Designing a nanobody against a transposase IS200-like protein

The site on this target posed a mixed chemical problem. Its strands presented aromatic rings and histidines, while the neighbouring helices and loop set leucines among acidic and basic side chains. A binder had to cover the nonpolar surface without stranding the polar groups beside it, which give up their contact with water when buried.

The target was a transposase IS200-like domain-containing protein from Candidatus Glassbacteria, possibly a single domain of it: MIESYKDLRHRRSLRLPDYDYTAPGAYFVTVCTSMSGNNLGIILAGGEMKINLYGKIVREEWLRAAELRENVELDEFVVMPDHLHGIIILNQAGTVPRAPTLESFSKPTSASLPTIIRYFKAAVTRRIRLTGAKLDQKFWQRGYYKHIIRKTEDINLLREYIIYNPLRRSLSEKS

The starting binder was a nanobody (VHH) of 113 residues: DVQLVESGGGLVQPGGSLRLSCAASESIEDLILMAWYRQGPGEQRELVAVIIGDGGKDYADSVKGRFTISRDNAKNMVYLLMSNLRPEDTAVYYCNRFRRDPWGQGTQVTVSS

Predicted complex (target, then binder):
Amino acid sequence: MIESYKDLRHRRSLRLPDYDYTAPGAYFVTVCTSMSGNNLGIILAGGEMKINLYGKIVREEWLRAAELRENVELDEFVVMPDHLHGIIILNQAGTVPRAPTLESFSKPTSASLPTIIRYFKAAVTRRIRLTGAKLDQKFWQRGYYKHIIRKTEDINLLREYIIYNPLRRSLSEKS
Amino acid sequence: DVQLVESGGGLVQPGGSLRLSCAASESIEDLILMAWYRQGPGEQRELVAVIIGDGGKDYADSVKGRFTISRDNAKNMVYLLMSNLRPEDTAVYYCNRFRRDPWGQGTQVTVSS
């Protein structure tokens, strides 16, 4: 039976008092290009991020990560001029989060965050080369940054950071 | 509420360096976002740098390459290392949990010859 205050939280994220929806696999991820500068686009006066062709490829391949893998859910993300921030939620397909183990899931490497990011980076690089670009250096920095999200308030804070994108607005309103 | 106390500001010549410190009253280990802001004369407070978790960092373009944000969870400290300072960096600098009340007193940085 769901109490009234639990019902208020239930519609946004089935967050029961003793159940932490984010513990098994919610991650904040940052993937950086190897070269500094406006590799993925520029921030215009007025705060608009104008993604370029490479930025469009990055956005599309990020979205494909969930389309290709049943256990991947994407939360908010943003493409910045030389990096991407995103929230990825890894769930066991077809079951309530926390209850299933990874051993009872499908076997796709999509359950592993490192594998998901590696595939994403490779797919972006492949598509950029197909545009005719000659990449003298690796497009991406080796590795990526990740932070496991353990609290509901932290995921909301990160969503706020991503959606409002205050560094883009701050820069443009000062220029 | 986490209390944050900024320090390390001062008067410095153009091209100089300063390291700002932010001492927290409680453990910051579990605080996922920590940020530095600044407010120049007659200006709105602006975000300067953000550190997310242990290593994701974002900077305003005006300071990128010159400023470095870092955190030391064992000491409950957040830092802003500022190098190659310019007169337009003159401002009161604030440490914050990302747009959360209350704000500290800040620490004044003045870059002047």

Residues are numbered sequentially along each chain, not by an antibody scheme. All structures and binding outcomes here were predictions, and none was checked by experiment. Each mutant was compared with its parent, the best design up to that point.

At the start, the binder's Ile32 and Leu33 in CDR1 lay against the target helix carrying Leu158. Val50, Ile52 and Asp58 in CDR2 gathered around target Tyr161, as did Phe98 in CDR3, while binder Arg99 and Arg100 paired with target Glu160.

1. The swap G56Y left computed binding about level. In CDR2, Gly56 had only grazed target Tyr145, whereas the tyrosine lay against target Thr30, His85 and Tyr145 and hydrogen-bonded to His83 and His85. The binder shifted, however, and its Asp58 lost its own bonds to those histidines. Gains and losses may have cancelled, and the starting design remained the parent.

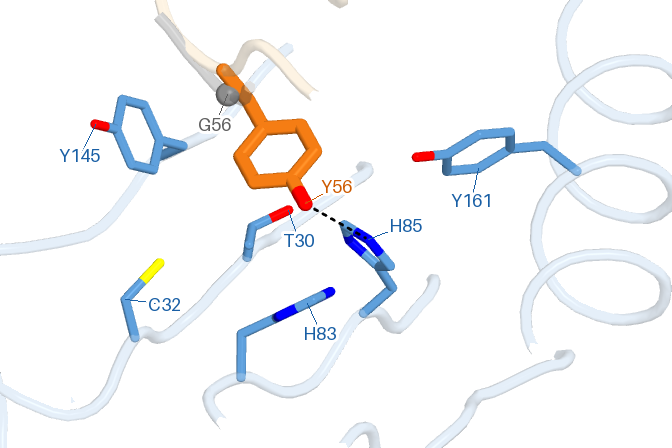
G56Y is shown near target Thr30, His83, His85 and Tyr145, with the old side chain gray, the new one orange and target residues blue. These views use one predicted model apiece and draw its polar contacts as dashes; the text follows the consensus of the predictions, so the two can differ.

2. With D58H, computed binding went down sharply. Asp58 had hydrogen-bonded to target His83, His85 and Tyr161, and the mutant could not be placed reliably on the target. The previous mutant had lost the histidine bonds at no net cost, so the trouble here may have been the bulkier ring, the missing charge or a disturbed contact with Tyr161. Asp58 was retained.

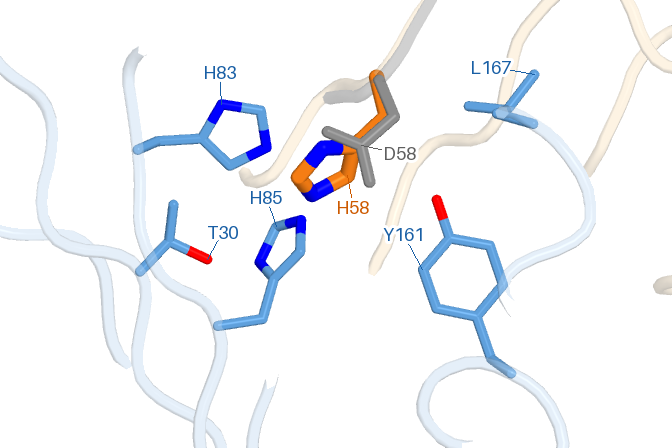
D58H is laid onto the parent's pose beside target His83, His85 and Tyr161.

3. Combining G56Y, Y59L and R99S raised computed binding. Tyr56 again covered target Thr30, His85 and Tyr145. Binder position 59 gave up a faint contact with target Leu167, and position 99 lost its salt bridge to Glu160. As the pose shifted, binder Asp58 lost its histidine bonds and Lys64 approached the like-charged target Arg169, but binder Asp30 and Arg97 formed salt bridges with target Arg150 and Asp154, respectively. Since G56Y alone had been neutral, the gain apparently needed at least one companion swap. This mutant became the parent.

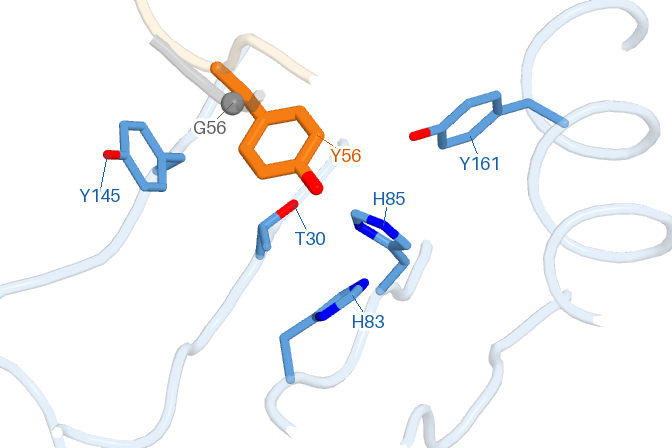
G56Y is shown with target Thr30, His85 and Tyr145.

4. Computed binding fell steeply with G53N, G55S and R100K. Asn53 gained a hydrogen bond to target His147, and Ser55, like the glycine before it, only brushed Tyr145. Lys100 rested on target Leu157 and lacked the arginine's salt bridge to Glu160. That loss may have mattered, as may the removal of flexible glycines from CDR2, but the effects could not be separated. The parent was kept.

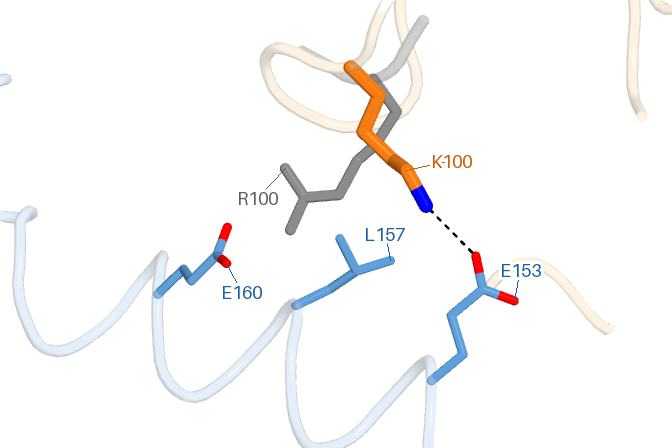
R100K is shown with target Glu153, Leu157 and Glu160.

5. The mutant carrying I32Y, I52E and G53N showed a large drop in computed binding and was discarded. In the parent, Ile32 had touched target His147, Asp154 and Leu158, and Ile52 had sat against Phe28 and Tyr161. No dependable pose emerged for the mutant. Crowding at position 32 and a carboxylate pressed against aromatic rings were both plausible causes.

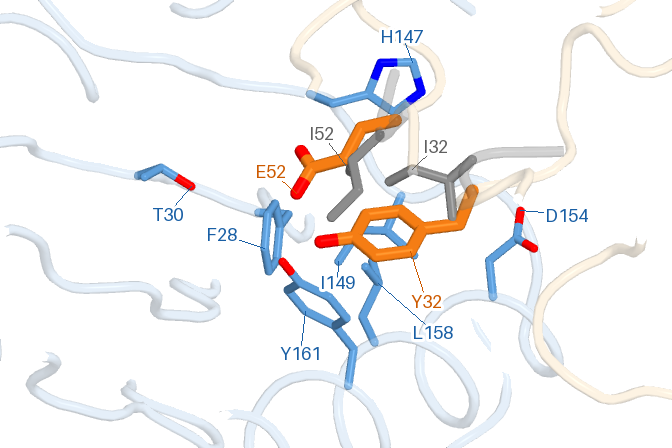
I32Y and I52E are overlaid on the parent's pose near target Phe28, His147, Leu158 and Tyr161.

6. F98G alone lowered computed binding. The CDR3 phenylalanine had lain across target Leu157, Glu160 and Tyr161, and glycine made no lasting contact in its place. The binder moved and its Tyr56 gained a hydrogen bond to target His85, apparently too little to repay the lost packing. Phe98 stayed.

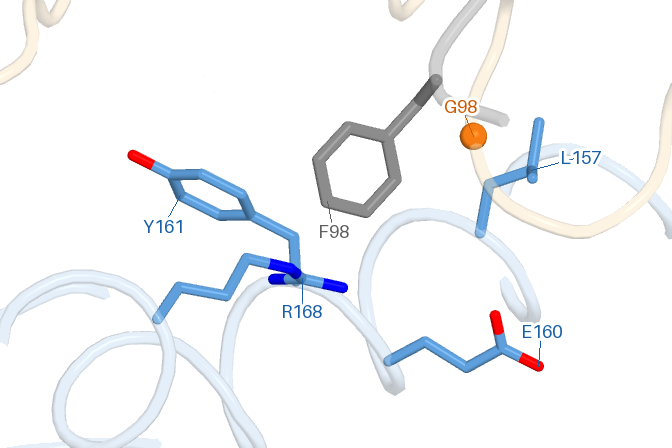
F98G is shown with target Leu157, Glu160 and Tyr161.

7. Computed binding went down with D30S, G55E and R100N. Ser30 lost the salt bridge to target Arg150, Asn100 lost the one to Glu160, and Glu55 scarcely reached Tyr145. In the altered pose, binder Arg97 also parted from target Asp154, although binder Asp61 found Arg169. A net loss of charge pairing was a likely explanation, and none of the swaps was kept.

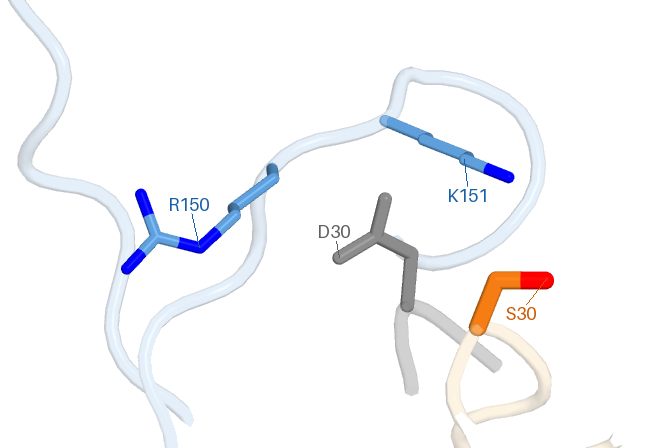
D30S is shown beside target Arg150 and Lys151.

8. The single swap I32E reduced computed binding. Glutamate still lay against target Asp154 and Leu158 but no longer reached His147. This put one carboxylate next to another, so repulsion from Asp154 probably contributed. The parent was unchanged.

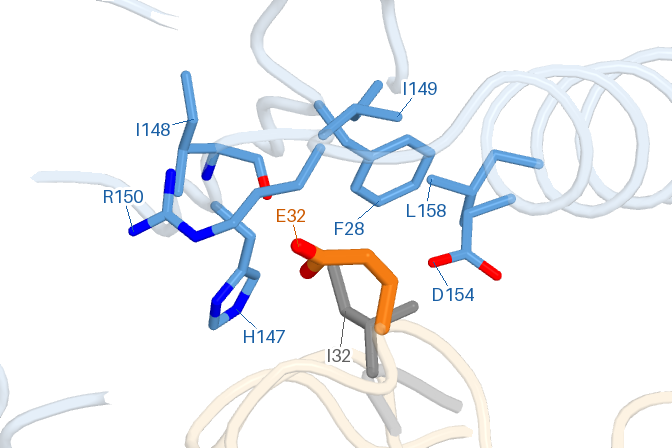
I32E is shown among target His147, Asp154 and Leu158.

9. Together, I32N, I52L and G55P sent computed binding far down, and the mutant was set aside. It had no trustworthy pose from which to read new contacts. Leucine branches differently from isoleucine and might have fitted poorly against target Phe28 and Tyr161, while proline might have distorted CDR2. No single swap could be blamed.

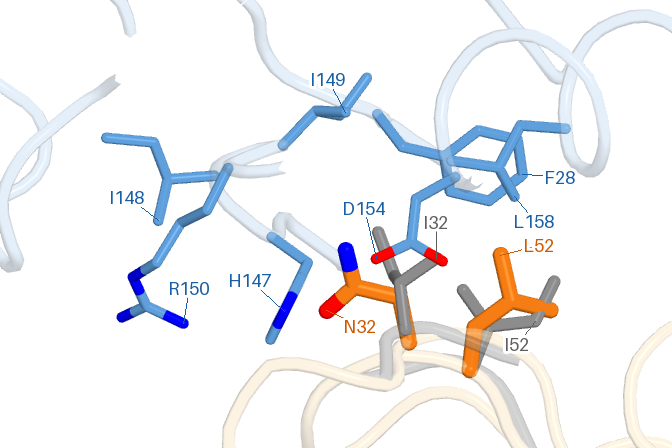
I32N and I52L are laid onto the parent's pose near target Phe28, His147, Asp154 and Leu158.

10. I32H, Y56Q and R100K brought a steep fall in computed binding. These swaps altered all three CDRs, replacing an aliphatic contact with target Leu158, the ring over Thr30, His85 and Tyr145, and the arginine paired with Glu160. The mutant's placement was too uncertain to show which change mattered most, and the parent stood.

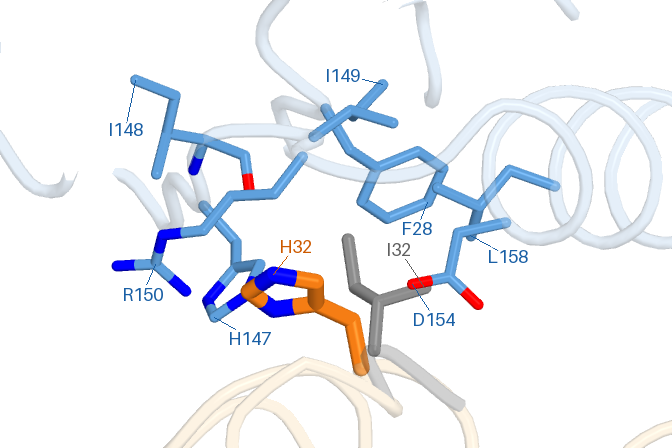
I32H is overlaid on the parent's pose beside target His147, Asp154 and Leu158.

11. With D30S, L33V and I52L, computed binding dropped heavily. The parent's Asp30 had paired with target Arg150, and its Leu33 and Ile52 had both touched Tyr161. The mutant found no reliable pose and was dropped. Its aliphatic swaps looked conservative, but side chains of similar greasiness can differ in reach and shape, which may have compounded the loss of the salt bridge.

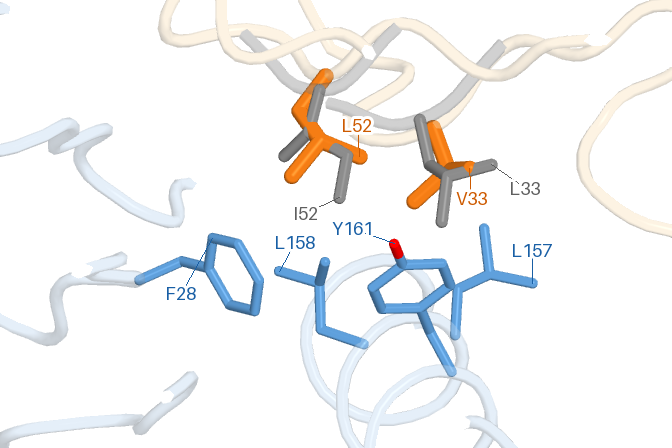
I52L and L33V are laid onto the parent's pose near target Phe28, Leu157, Leu158 and Tyr161.

12. Computed binding went up with I32V and G55D. The smaller Val32 kept contact with target Asp154 and Leu158 but let go of His147. Where Gly55 had hardly met the target, Asp55 lay against Tyr145 and hydrogen-bonded to His147. A short carboxylate is a good acceptor for a histidine NH, making this the likelier source of the gain, though it was not tested alone. Both swaps passed into the new parent.

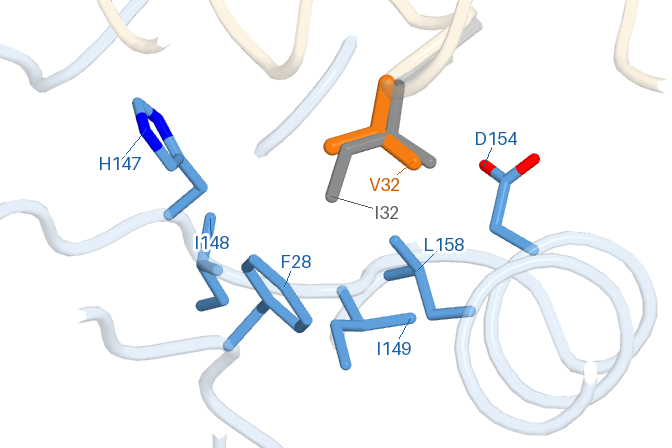
I32V is shown with target His147, Asp154 and Leu158.

13. V32I with K57P made no appreciable difference to computed binding. Isoleucine regained the contact with target His147, and binder position 57 had no persistent partner as either lysine or proline. This suggested that valine and isoleucine served about equally at position 32, supporting the idea that Asp55 had driven the preceding gain. The parent kept Val32 and Lys57.

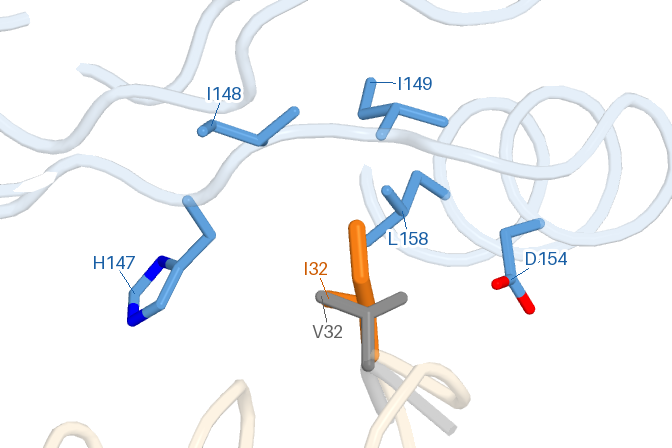
V32I is shown near target His147, Asp154 and Leu158.

14. A large fall in computed binding followed Y56L, F98I and R100E. In the parent, Tyr56 had covered the target's strands, Phe98 had met Glu160 and Tyr161, and Arg100 had rested on Leu157. The mutant could not be positioned with confidence. Branched side chains may have been poor substitutes for flat rings, and the acidic helix may have repelled the new glutamate. Nothing was carried forward.

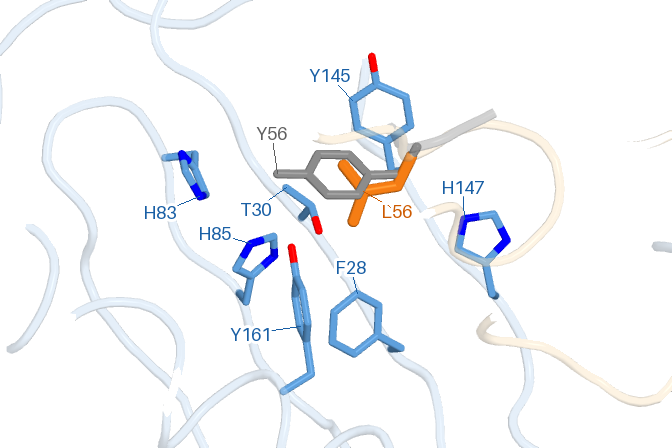
Y56L is overlaid on the parent's pose beside target Thr30, His85 and Tyr145.

15. L33R, D55N and Y56E drove computed binding far below that of the parent, which was retained. Without a credible pose, the cause remained uncertain. The mutant put charges where Leu33 had met target Tyr161 and where Tyr56 had covered the strands, and burying either would probably have been costly. It also changed the binder's hydrogen-bond partner for target His147.

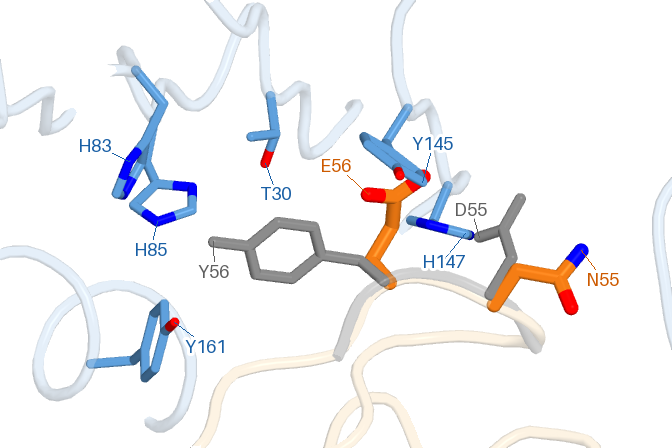
Y56E and D55N are laid onto the parent's pose near target His85, Tyr145 and His147.

16. Computed binding went down sharply with D55V, Y56T and R100K. Val55 still touched target Tyr145 but could not hydrogen-bond to His147. Thr56 only skimmed the surface that tyrosine had covered, and Lys100 made no stable contact. Binder Leu33 and Phe98 picked up contacts with target Leu157, which seemingly did not offset these losses. The mutant was rejected.

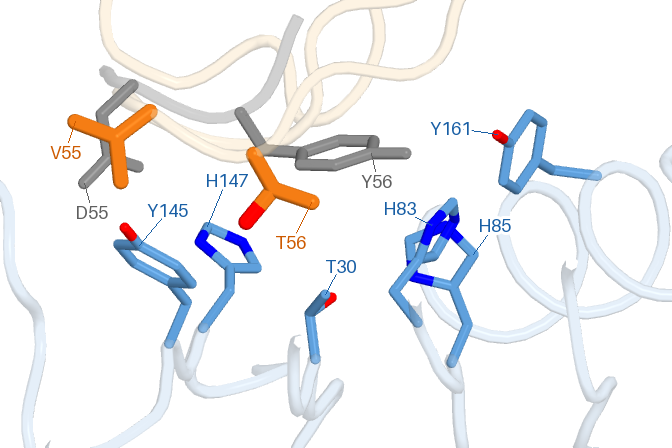
Y56T and D55V are shown with target Thr30, His85, Tyr145 and His147.

17. V32N on its own increased computed binding. Valine had simply rested against target Asp154 and Leu158. Asparagine hydrogen-bonded to the backbone of target Ile148 and engaged Asp154 through both its side chain and its backbone. A neutral amide can donate and accept hydrogen bonds, which probably suited this polar edge. The result also suggested that the fall in mutant 9 came from the accompanying swaps or the different parent. The Asn32 mutant became the parent.

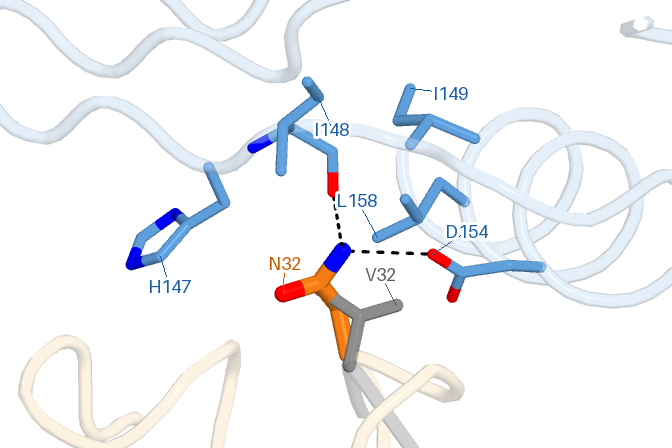
V32N is shown beside target Ile148, Asp154 and Leu158.

18. The swaps I52N, Y56N and R97Y lowered computed binding greatly and were not kept. The parent's Ile52 had nestled among target Phe28, His147, Leu158 and Tyr161, its Tyr56 had covered and hydrogen-bonded to His85, and its Arg97 had paired with Glu153. No reliable pose was found for the mutant, plausibly because nonpolar packing and a charge pair were removed together.

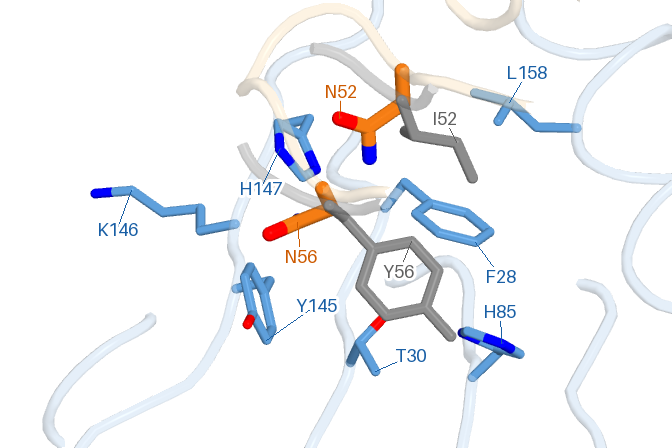
I52N and Y56N are overlaid on the parent's pose near target Phe28, His85, Tyr145 and His147.

The best design was mutant 17, whose computed binding stood far above that of the start and whose interface was predicted with confidence. Relative to the start, it carried I32N, G55D, G56Y, Y59L and R99S.

Its sequence was: DVQLVESGGGLVQPGGSLRLSCAASESIEDLNLMAWYRQGPGEQRELVAVIIGDDYKDLADSVKGRFTISRDNAKNMVYLLMSNLRPEDTAVYYCNRFSRDPWGQGTQVTVSS

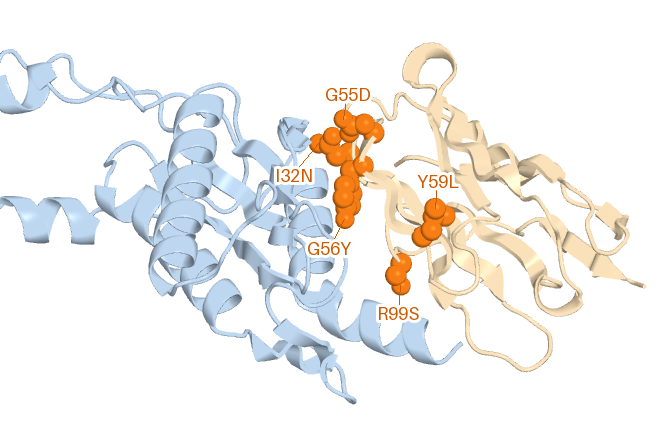
The whole final complex is shown with the target pale blue, the binder pale orange and the side chains that differ from the start as orange spheres.

For this target, the predictions favored a nonpolar centre with well-matched polar groups around it. Binder Leu33, Val50, Ile52 and Phe98 surrounded target Tyr161, with Ile52 also reaching Phe28 and Leu158. Of these, only Phe98 was changed alone, and removing its ring lowered computed binding. Over the strands, the favored designs placed a tyrosine at position 56 against target Thr30, His85 and Tyr145, although that swap was neutral by itself.

Around this centre, the predictions favored a small neutral amide at binder position 32 for target Ile148 and Asp154, an aspartate at 55 for His147, and an aspartate at 58 for Tyr161 and Arg168. Complementary charges completed the rim, with binder Asp30 facing target Arg150 and binder Arg97 and Arg100 facing target Glu153 and Glu160.

Single swaps argued against glutamate at binder position 32, histidine at 58 and glycine at 98. Combined swaps argued, less directly, against replacing Leu33, Ile52 or Tyr56, even with other nonpolar residues, and against giving up Asp30, Arg97 or Arg100.